# Fitting an antibody to the GCN5 bromodomain

The target was the bromodomain of histone acetyltransferase GCN5 from Eurotiomycetidae, a fungal example of a fold known for recognizing acetylated lysine. The site spanned helices and connecting loops, mixing aromatic, aliphatic and charged side chains.

Target sequence: MDELARAPRHGPHFNELRRFLNQIQNHKQAWTFLSPVNKDEVPDYYNVITSPMDLSAMEQRLGQDSYTAPKDLVANLTLIFSNCRPYNDATTVYAKCANKLEKYMWSLIKEIPEWFDLLEE

The binder was an antibody Fv, with VH and VL each numbered sequentially. All structures and binding effects here were inferred by computation, not observed.

Starting design: VH: QVQLVQSGAEVKKPGSSVKVSCRASGGTFSKSSISWVRQAPGQGLEWMGGISVSLDRTHYAQKFQGRVTITADASTSTAYMELSSLRSEDTAVYYCARLADADDDSDDQLISGFPYWGQGTLVTVSS VL: AIRMTQSPSSVSASVGDRVTITCRASQSIGPALAWYQQKPGKAPKLLIYSASNLLSGVPSRFSGSGSGTDFTLTISSLQPEDFATYYCQQDEEQYYTFGPGTKVDIK

Computed backbone of the complex, before any changes:
């Protein structure tokens, strides 16, 4: 029996969330958010940001079925963006990337009728 | 057009302090990010630290932590760098540099790095 | 701090030559690398941002490439005015590091 063919099954939203997260991860402005900020190179970051989030952590959570609805995944994305602004002002490359990626995220959601309730926020 | 004009050259004795000013014109100073970069004679560029004016948040290179203080005065659109406990190896040209304003970016391009530089301030430390 | 290295430390080349300068970061920085030109007695001049984007007004003979840890600046046909020292620079959450520089001399 092929062990890979018996891999854990995922919840009903997994495929659409996987595709959505892939689009975010592949955006040219996503690079800074792909992994956690390195404390050794940015020593004060975690003193300012108490609820860190990054795309690798989101990928792990998705694989563990931690997102029960699209709103939960989008909340983690908005946490990435909102974490960026208290540490990085608008002139920094990091804030600029967050602004571009957030605009892109909403443009994707606007093309998913089943998610339109998120646009009211 | 953003322009950065720095204070004039200074000669200092070891153990003293120096404070270099950087007056900005153009752009929106209160939303700017300004860094200080020095260059010893015949040597490369060395980032010392910077300030996010809107957040009133400073970042210092570890080498200068405890000796450098960077401040900004929005009412005069001027940033300052003060280096204390001067040594002969602190003899250098000190530059201020500013990131592009967020409003300067197009949808297709995110300008990063430092497009705006002051003319430099020579600080000579000698006995 | 993220360490930056450059190779070569210096190069002598003739007008019209293709010159390639490399820069390496001690950890991945994505495309967050800038290139500067500095002539003696002058402030550095930004040439390229985000690894490959040419700043407006910079001659098209300059180009950049790379992502992650390895980056390249290329001057496709060296001109007399390109005599200068070239620096790479990284950004890690507002902690910046410059490379040590590469001096380009015209033969």
């Amino acid at each position: 029996m092929d062990e890979l063919a018996r891999a854990p099954r995922h919840g009903p939203h997994f495929n659409e969330l996987r595709r959505f997260l892939n689009q975010i991860q592949n955006h040219k402005q996503a690079w800074t958010f792909l992994s956690p900020v390195n404390k050794d190179e940015v020593p004060d970051y975690y003193n300012v940001i108490t609820s860190p989030m990054d795309l690798s952590a989101m990928e792990q959570r998705l694989g563990q079925d931690s997102y029960t609805a699209p709103k939960d995944l989008v909340a983690n994305l908005t946490l990435i963006f909102s974490n960026c602004r208290p540490y990085n002002d608008a002139t920094t490359v990091y804030a600029k990337c967050a602004n571009k990626l957030e605009k892109y995220m909403w443009s994707l959601i606007k093309e998913i009728p089943e998610w339109f309730d998120l646009l009211e926020e | 057009q953003v322009q950065l004009v720095q204070s004039g050259a200074e000669v200092k004795k070891p153990g003293s302090s120096v404070k270099v000013s950087c007056r900005a014109s153009g752009g929106t100073f209160s939303k700017s990010s300004i860094s200080w970069v020095r260059q010893a004679p015949g040597q490369g560029l060395e980032w010392m630290g910077g300030i996010s004016v809107s957040l009133d948040r400073t970042h210092y290179a570890q080498k200068f932590q405890g000796r450098v203080t960077i401040t900004a005065d929005a009412s005069t659109s001027t940033a300052y760098m003060e280096l204390s406990s001067l040594r002969s190896e602190d003899t250098a040209v000190y530059y201020c540099a500013r990131l592009a304003d967020a409003d300067d970016d197009s949808d297709d391009q995110l300008i990063s790095g430092f497009p705006y530089w002051g003319q430099g301030t020579l600080v000579t430390v000698s006995s | 701090a993220i360490r930056m290295t450059q190779s070569p430390s210096s190069v002598s080349a003739s007008v019209g030559d293709r010159v390639t300068i490399t820069c390496r970061a001690s950890q991945s920085i994505g495309p967050a690398l800038a290139w500067y030109q500095q002539k003696p007695g002058k402030a550095p001049k930004l040439l390229i941002y985000s690894a490959s984007n040419l700043l407006s007004g910079v001659p098209s003979r300059f180009s950049g490439s790379g992502s992650g840890t390895d980056f390249t600046l290329t001057i496709s046909s060296l001109q007399p005015e390109d005599f200068a020292t070239y620096y790479c620079q990284q950004d890690e959450e507002q902690y910046y590091t410059f490379g040590p520089g590469t001096k380009v001399d015209i033969k």

Each candidate was built on the running best, initially the starting design, and compared with it.

## Around target Tyr87 and Asp89

The first candidate combined VH p.His59Phe + p.Ala100Trp + p.Asp108Tyr. His59 had rested against target Tyr87, while Ala100 grazed target Thr91 and Lys96, and Asp108 grazed target Lys28 and Lys100. One would expect this variant to bind much more weakly, and it was dropped. No reliable complex emerged, so crowding by the larger rings was only a possible explanation.

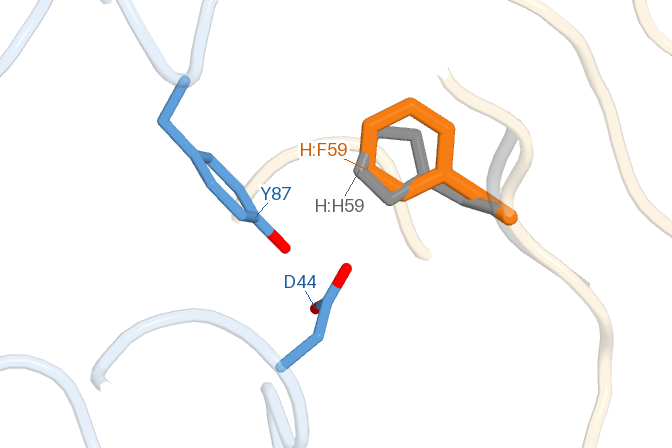
VH p.His59Phe near target Asp44 and Tyr87, with the old side chain gray, the new one orange and target residues blue. Here and below, any dashes link polar atoms that lie close in one sampled model; a bond that most other predictions lack is treated as absent in the text.

Next came VH p.Ile111Gln + VL p.Pro31Val + VL p.Tyr95Val. Ile111's backbone had hydrogen-bonded to target Lys96, and Pro31 lay against target Trp31. Tyr95 covered target Val42 and Pro43 and hydrogen-bonded to target Asp44. Engineered into the running best, these changes greatly loosened predicted binding and were discarded. The binder's placement became uncertain. Valine lacks tyrosine's reach and hydroxyl, which may have contributed.

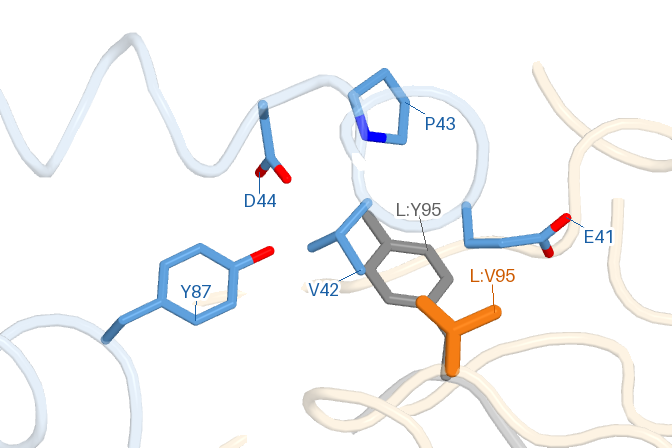
VL p.Tyr95Val beside target Val42, Pro43 and Asp44.

In VH p.Leu55Tyr + p.Ala102Asp, the leucine had touched target Asn88 and Asp89, and the alanine target Ala90. The pair was computed to be strongly affinity-reducing and was set aside. Without a dependable structure the cause stayed open, though a new carboxylate near target Asp89 could have been repelled.

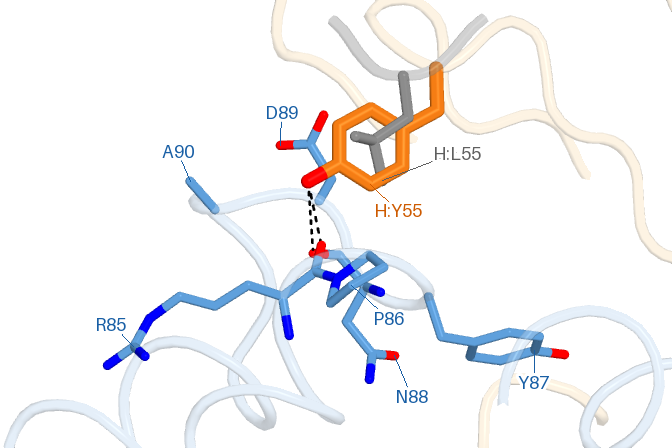
VH p.Leu55Tyr beside target Asn88, Asp89 and Ala90.

VH p.Arg57Gly + p.Asp107Trp replaced two charged residues. Arg57 had leaned on target Val48 and Tyr87 and hydrogen-bonded to the backbone of target Pro86. Asp107 held target Lys100 through a salt bridge and a backbone hydrogen bond. Predicted engagement faded sharply, leaving the running best in place. No convincing arrangement was found, perhaps because glycine offers no side chain to pack and tryptophan no negative charge.

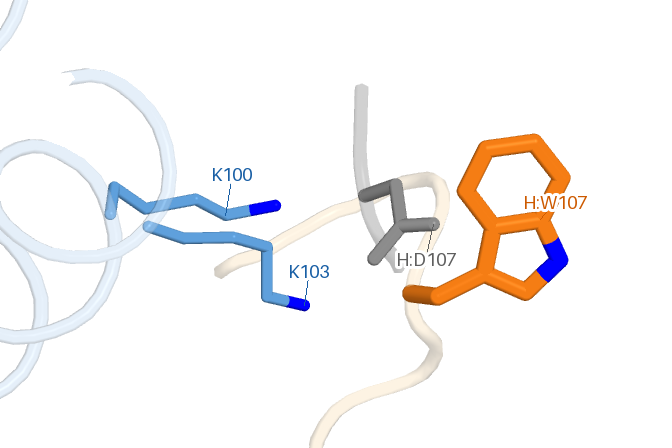
VH p.Asp107Trp, overlaid on the earlier design's pose, near target Lys100 and Lys103.

VH p.Ser52Asp + p.Ser112Asn altered one serine that touched and hydrogen-bonded to target Asp89 and another that met target Val93. One would expect far weaker binding from this candidate, which was not kept. Its geometry was unresolved, but Asp52 would plausibly have set one negative charge against another where a hydroxyl had donated a hydrogen bond.

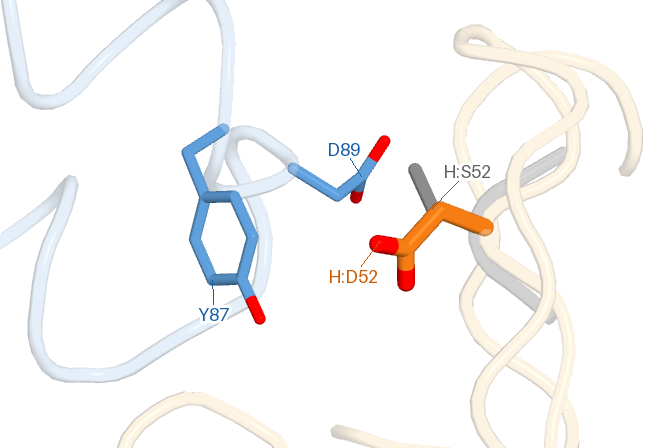
VH p.Ser52Asp near target Tyr87 and Asp89.

## The CDR3 loops, target Tyr94 and target Lys100

VH p.Asp107Leu + VL p.Glu93Asp involved both chains. Asp107 was the partner of target Lys100. Glu93 had lain among target Val37, Val42 and Tyr94, hydrogen-bonding to target Asn88 and, through its backbone, to target Tyr94. The changes markedly loosened modelled binding and were rejected. No trustworthy complex was obtained. Leucine cannot form a salt bridge, and the shorter aspartate may have held its charge among nonpolar groups while filling less space.

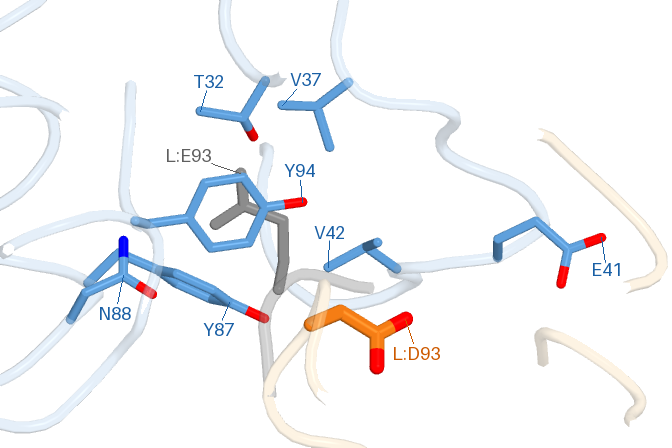
VL p.Glu93Asp among target Val37, Val42, Asn88 and Tyr94.

VH p.Leu99Val + p.Asp105Gly shortened a leucine that touched target Thr91 and Thr92 and removed an aspartate with no consistent contact. The pair was predicted to be roughly affinity-neutral, so the running best stood. Val99 reached only target Thr91, and Gly105 made no lasting contact. VH Ser33 lost its hydrogen bond to target Thr91, and VH Ser52 its packing against target Asp89. These contacts appeared dispensable, unless the two changes offset each other.

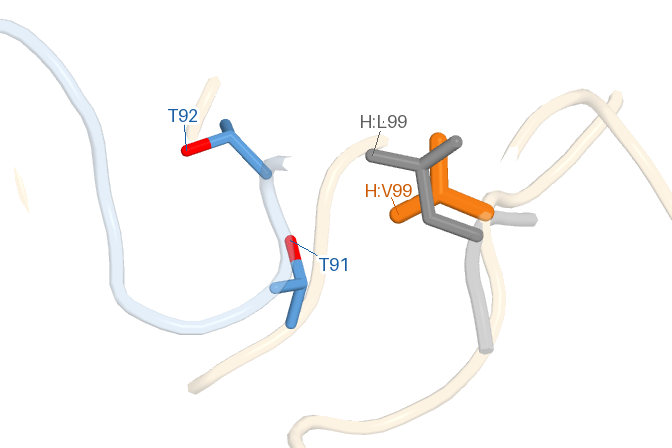
VH p.Leu99Val beside target Thr91 and Thr92.

The next candidate was VH p.Asp105Tyr + VH p.Asp107Trp + VL p.Tyr95Trp. Asp105 had no regular partner, Asp107 paired with target Lys100, and Tyr95 met target Val42, Pro43 and Asp44. Computed engagement fell steeply, and the candidate was abandoned. With no credible binding mode, added bulk could not be separated from the loss of a charge pair or the tyrosine hydroxyl.

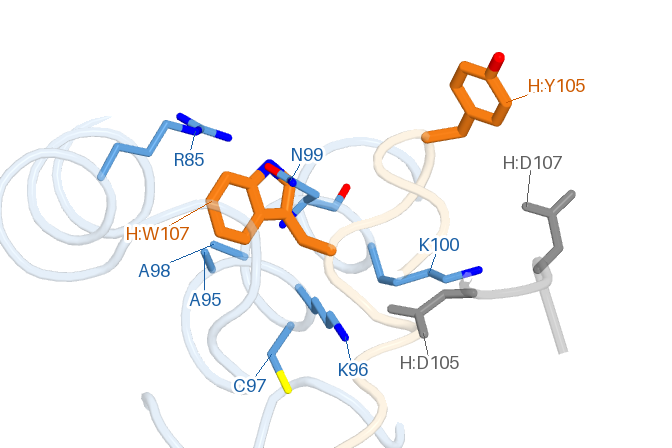
VH p.Asp107Trp + p.Asp105Tyr, overlaid on the earlier design's pose, near target Lys96, Asn99 and Lys100.

VH p.Leu99Phe + VH p.Ser106Tyr + VL p.Asp91Tyr introduced three rings. Leu99 had touched target Thr91 and Thr92, and Ser106's backbone hydrogen-bonded to target Lys100. Asp91 lay against target Tyr94 and hydrogen-bonded to it through its own backbone. One would expect this variant to bind far more weakly, and it went no further. Its position on the target was ill-defined, possibly because the rings needed more room than was available.

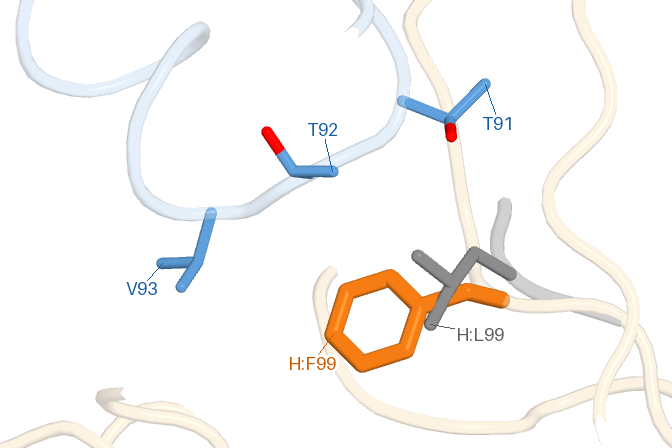
VH p.Leu99Phe, overlaid on the earlier design's pose, beside target Thr91, Thr92 and Val93.

VH p.Asp107Arg + p.Ile111Ser changed the residues bonded to target Lys100 and Lys96, respectively. Built into the running best, the pair loosened predicted binding drastically and was not adopted. No reliable contacts could be read, though losing the acid opposite a lysine, here to a like charge, may have mattered.

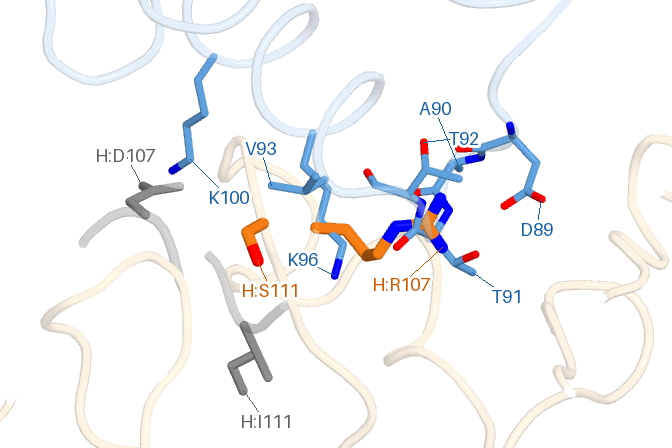
VH p.Asp107Arg + p.Ile111Ser, overlaid on the earlier design's pose, near target Lys96 and Lys100.

In VH p.Gln109Lys + VL p.Gly30Phe + VL p.Glu93Phe, Gln109 had no stable contact and Gly30 only brushed target Trp31. Glu93 sat among target Val37, Val42 and Tyr94, with a hydrogen bond to target Asn88. The combination was predicted to be affinity-enhancing and became the running best.

Phe93 gave up the bond to target Asn88, kept the other contacts and added target Tyr45 and Tyr87. VL Asp91 gained another hydrogen bond to target Tyr94. Lys109 remained unengaged, and Phe30 still only skimmed target Trp31. A ring probably suited the valine- and tyrosine-lined hollow better than a carboxylate, although that change was never tested alone.

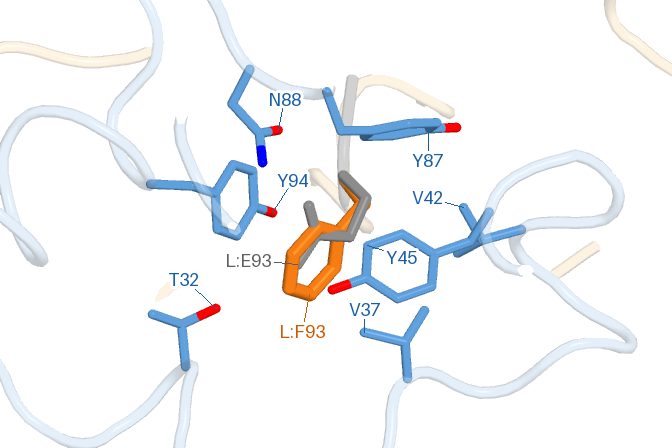
VL p.Glu93Phe among target Val37, Val42, Tyr45, Tyr87 and Tyr94.

VH p.Ala102Pro + VL p.Asp91Glu followed. In the running best, Ala102 merely grazed target Lys96, while Asp91 packed against target Tyr94 and bonded to it through backbone and side chain. Predicted engagement intensified, and both changes were carried forward. Pro102 settled against target Ala90 and Thr91, and VL Glu92 regained contact with target Val42. Glu91 kept the packing and side-chain bond but lost the backbone bond. Proline may have stiffened the loop while adding compact nonpolar surface, though either change could have been responsible.

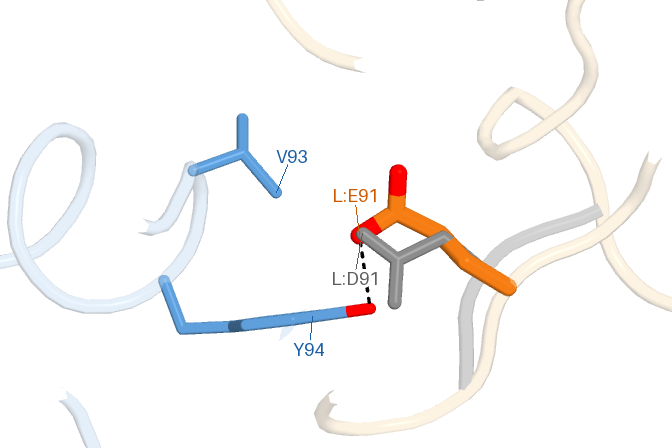
VL p.Asp91Glu beside target Val93 and Tyr94.

## Around target Trp31, Val42 and Asp44

VH p.Arg57Tyr + VH p.Ala100Ile + VL p.Ala32Val + VL p.Glu92Ile spanned the site. Arg57 had contacted target Val48, Pro86 and Tyr87, and Ala100's backbone now hydrogen-bonded to target Lys96. Ala32 touched target Trp31, and Glu92 target Val42. One would expect this variant to bind more tightly, and it became the running best.

Tyr57 kept target Val48 but traded its other partners for packing and a hydrogen bond with target Asp44. Val32 added target Val93, Ile92 added target Glu41, and Ile100 only brushed target Thr91 and Lys96. VL Phe30 settled onto target Trp31 and Thr32, while VH gained packing at target Thr91 but lost contacts with target Lys28, Asn88 and Thr92. Fuller nonpolar packing and one less acid beside target Glu41 may both have helped.

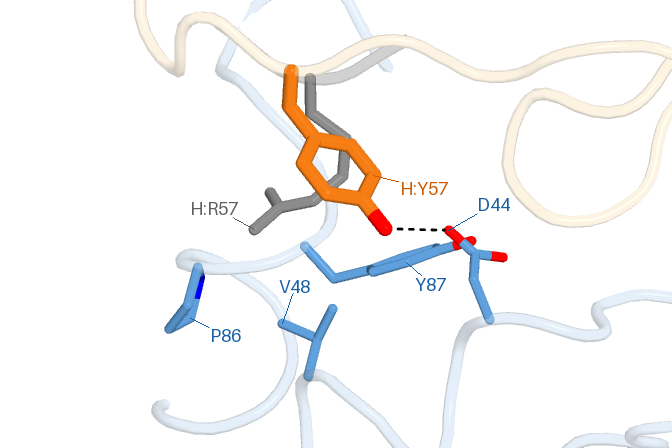
VH p.Arg57Tyr near target Asp44, Val48, Pro86 and Tyr87.

VL p.Val32Leu + p.Ile92Val + p.Phe93Leu + p.Gln94Pro changed four contact residues. Val32 had touched target Trp31 and Val93, Ile92 target Glu41 and Val42, and Phe93 target Val37, Val42 and Tyr94. Gln94 rested on target Thr92 and hydrogen-bonded to target Asn88 and the backbone of target Tyr87. The changes severely loosened computed binding and were discarded. No dependable complex formed, perhaps because leucine underfilled the hollow or proline could not replace glutamine's bonds.

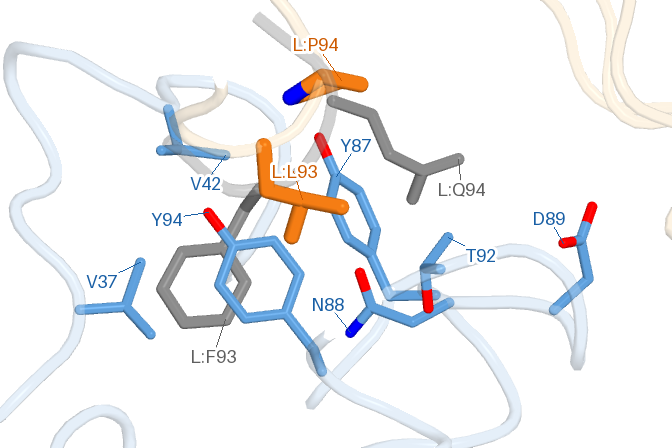
VL p.Phe93Leu + p.Gln94Pro near target Val37, Val42, Tyr87, Asn88 and Tyr94.

## The whole interface

The overall best came from the thirteenth candidate. It had a confidently modelled interface and was predicted to bind far better than the start. It carried VH p.Arg57Tyr + p.Ala100Ile + p.Ala102Pro + p.Gln109Lys and VL p.Gly30Phe + p.Ala32Val + p.Asp91Glu + p.Glu92Ile + p.Glu93Phe.

Final design: VH: QVQLVQSGAEVKKPGSSVKVSCRASGGTFSKSSISWVRQAPGQGLEWMGGISVSLDYTHYAQKFQGRVTITADASTSTAYMELSSLRSEDTAVYYCARLIDPDDDSDDKLISGFPYWGQGTLVTVSS VL: AIRMTQSPSSVSASVGDRVTITCRASQSIFPVLAWYQQKPGKAPKLLIYSASNLLSGVPSRFSGSGSGTDFTLTISSLQPEDFATYYCQQEIFQYYTFGPGTKVDIK

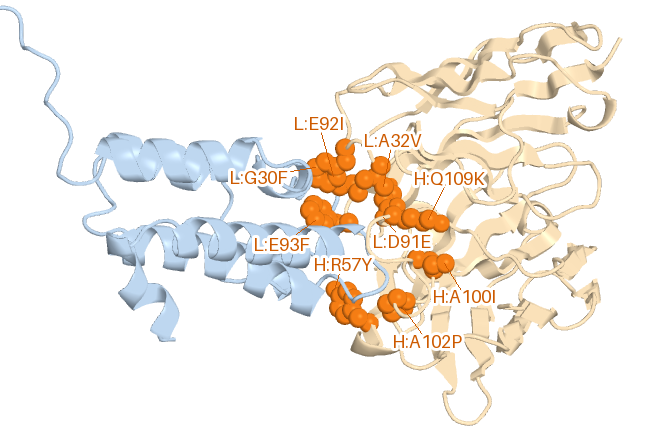
The final complex, with the target pale blue, the binder pale orange and side chains differing from the start as orange spheres.

Because changes came in groups, the lessons for single positions remained inferences. The predictions favored nonpolar coverage of target Trp31, Val37, Val42, Val93 and Tyr94, with phenylalanines at VL 30 and 93 and branched aliphatic side chains at VL 32 and 92. A compact proline at VH 102 suited target Ala90 and Thr91.

They also favored well-placed polar partners: VH Tyr57 and VL Tyr95 for target Asp44, VH Ser33 and Ser52 for target Asp89, VL Gln94 for target Asn88, and VL Glu91 for target Tyr94. An acid near the target's lysines seemed worth keeping. Every candidate replacing VH Asp107 fared badly, although the final model's salt bridge ran from VH Asp105 to target Lys96 instead.

The predictions argued against adding acids near target Asp89, crowding CDR-H3 with large rings, and shortening the side chains at VL 93 and 95.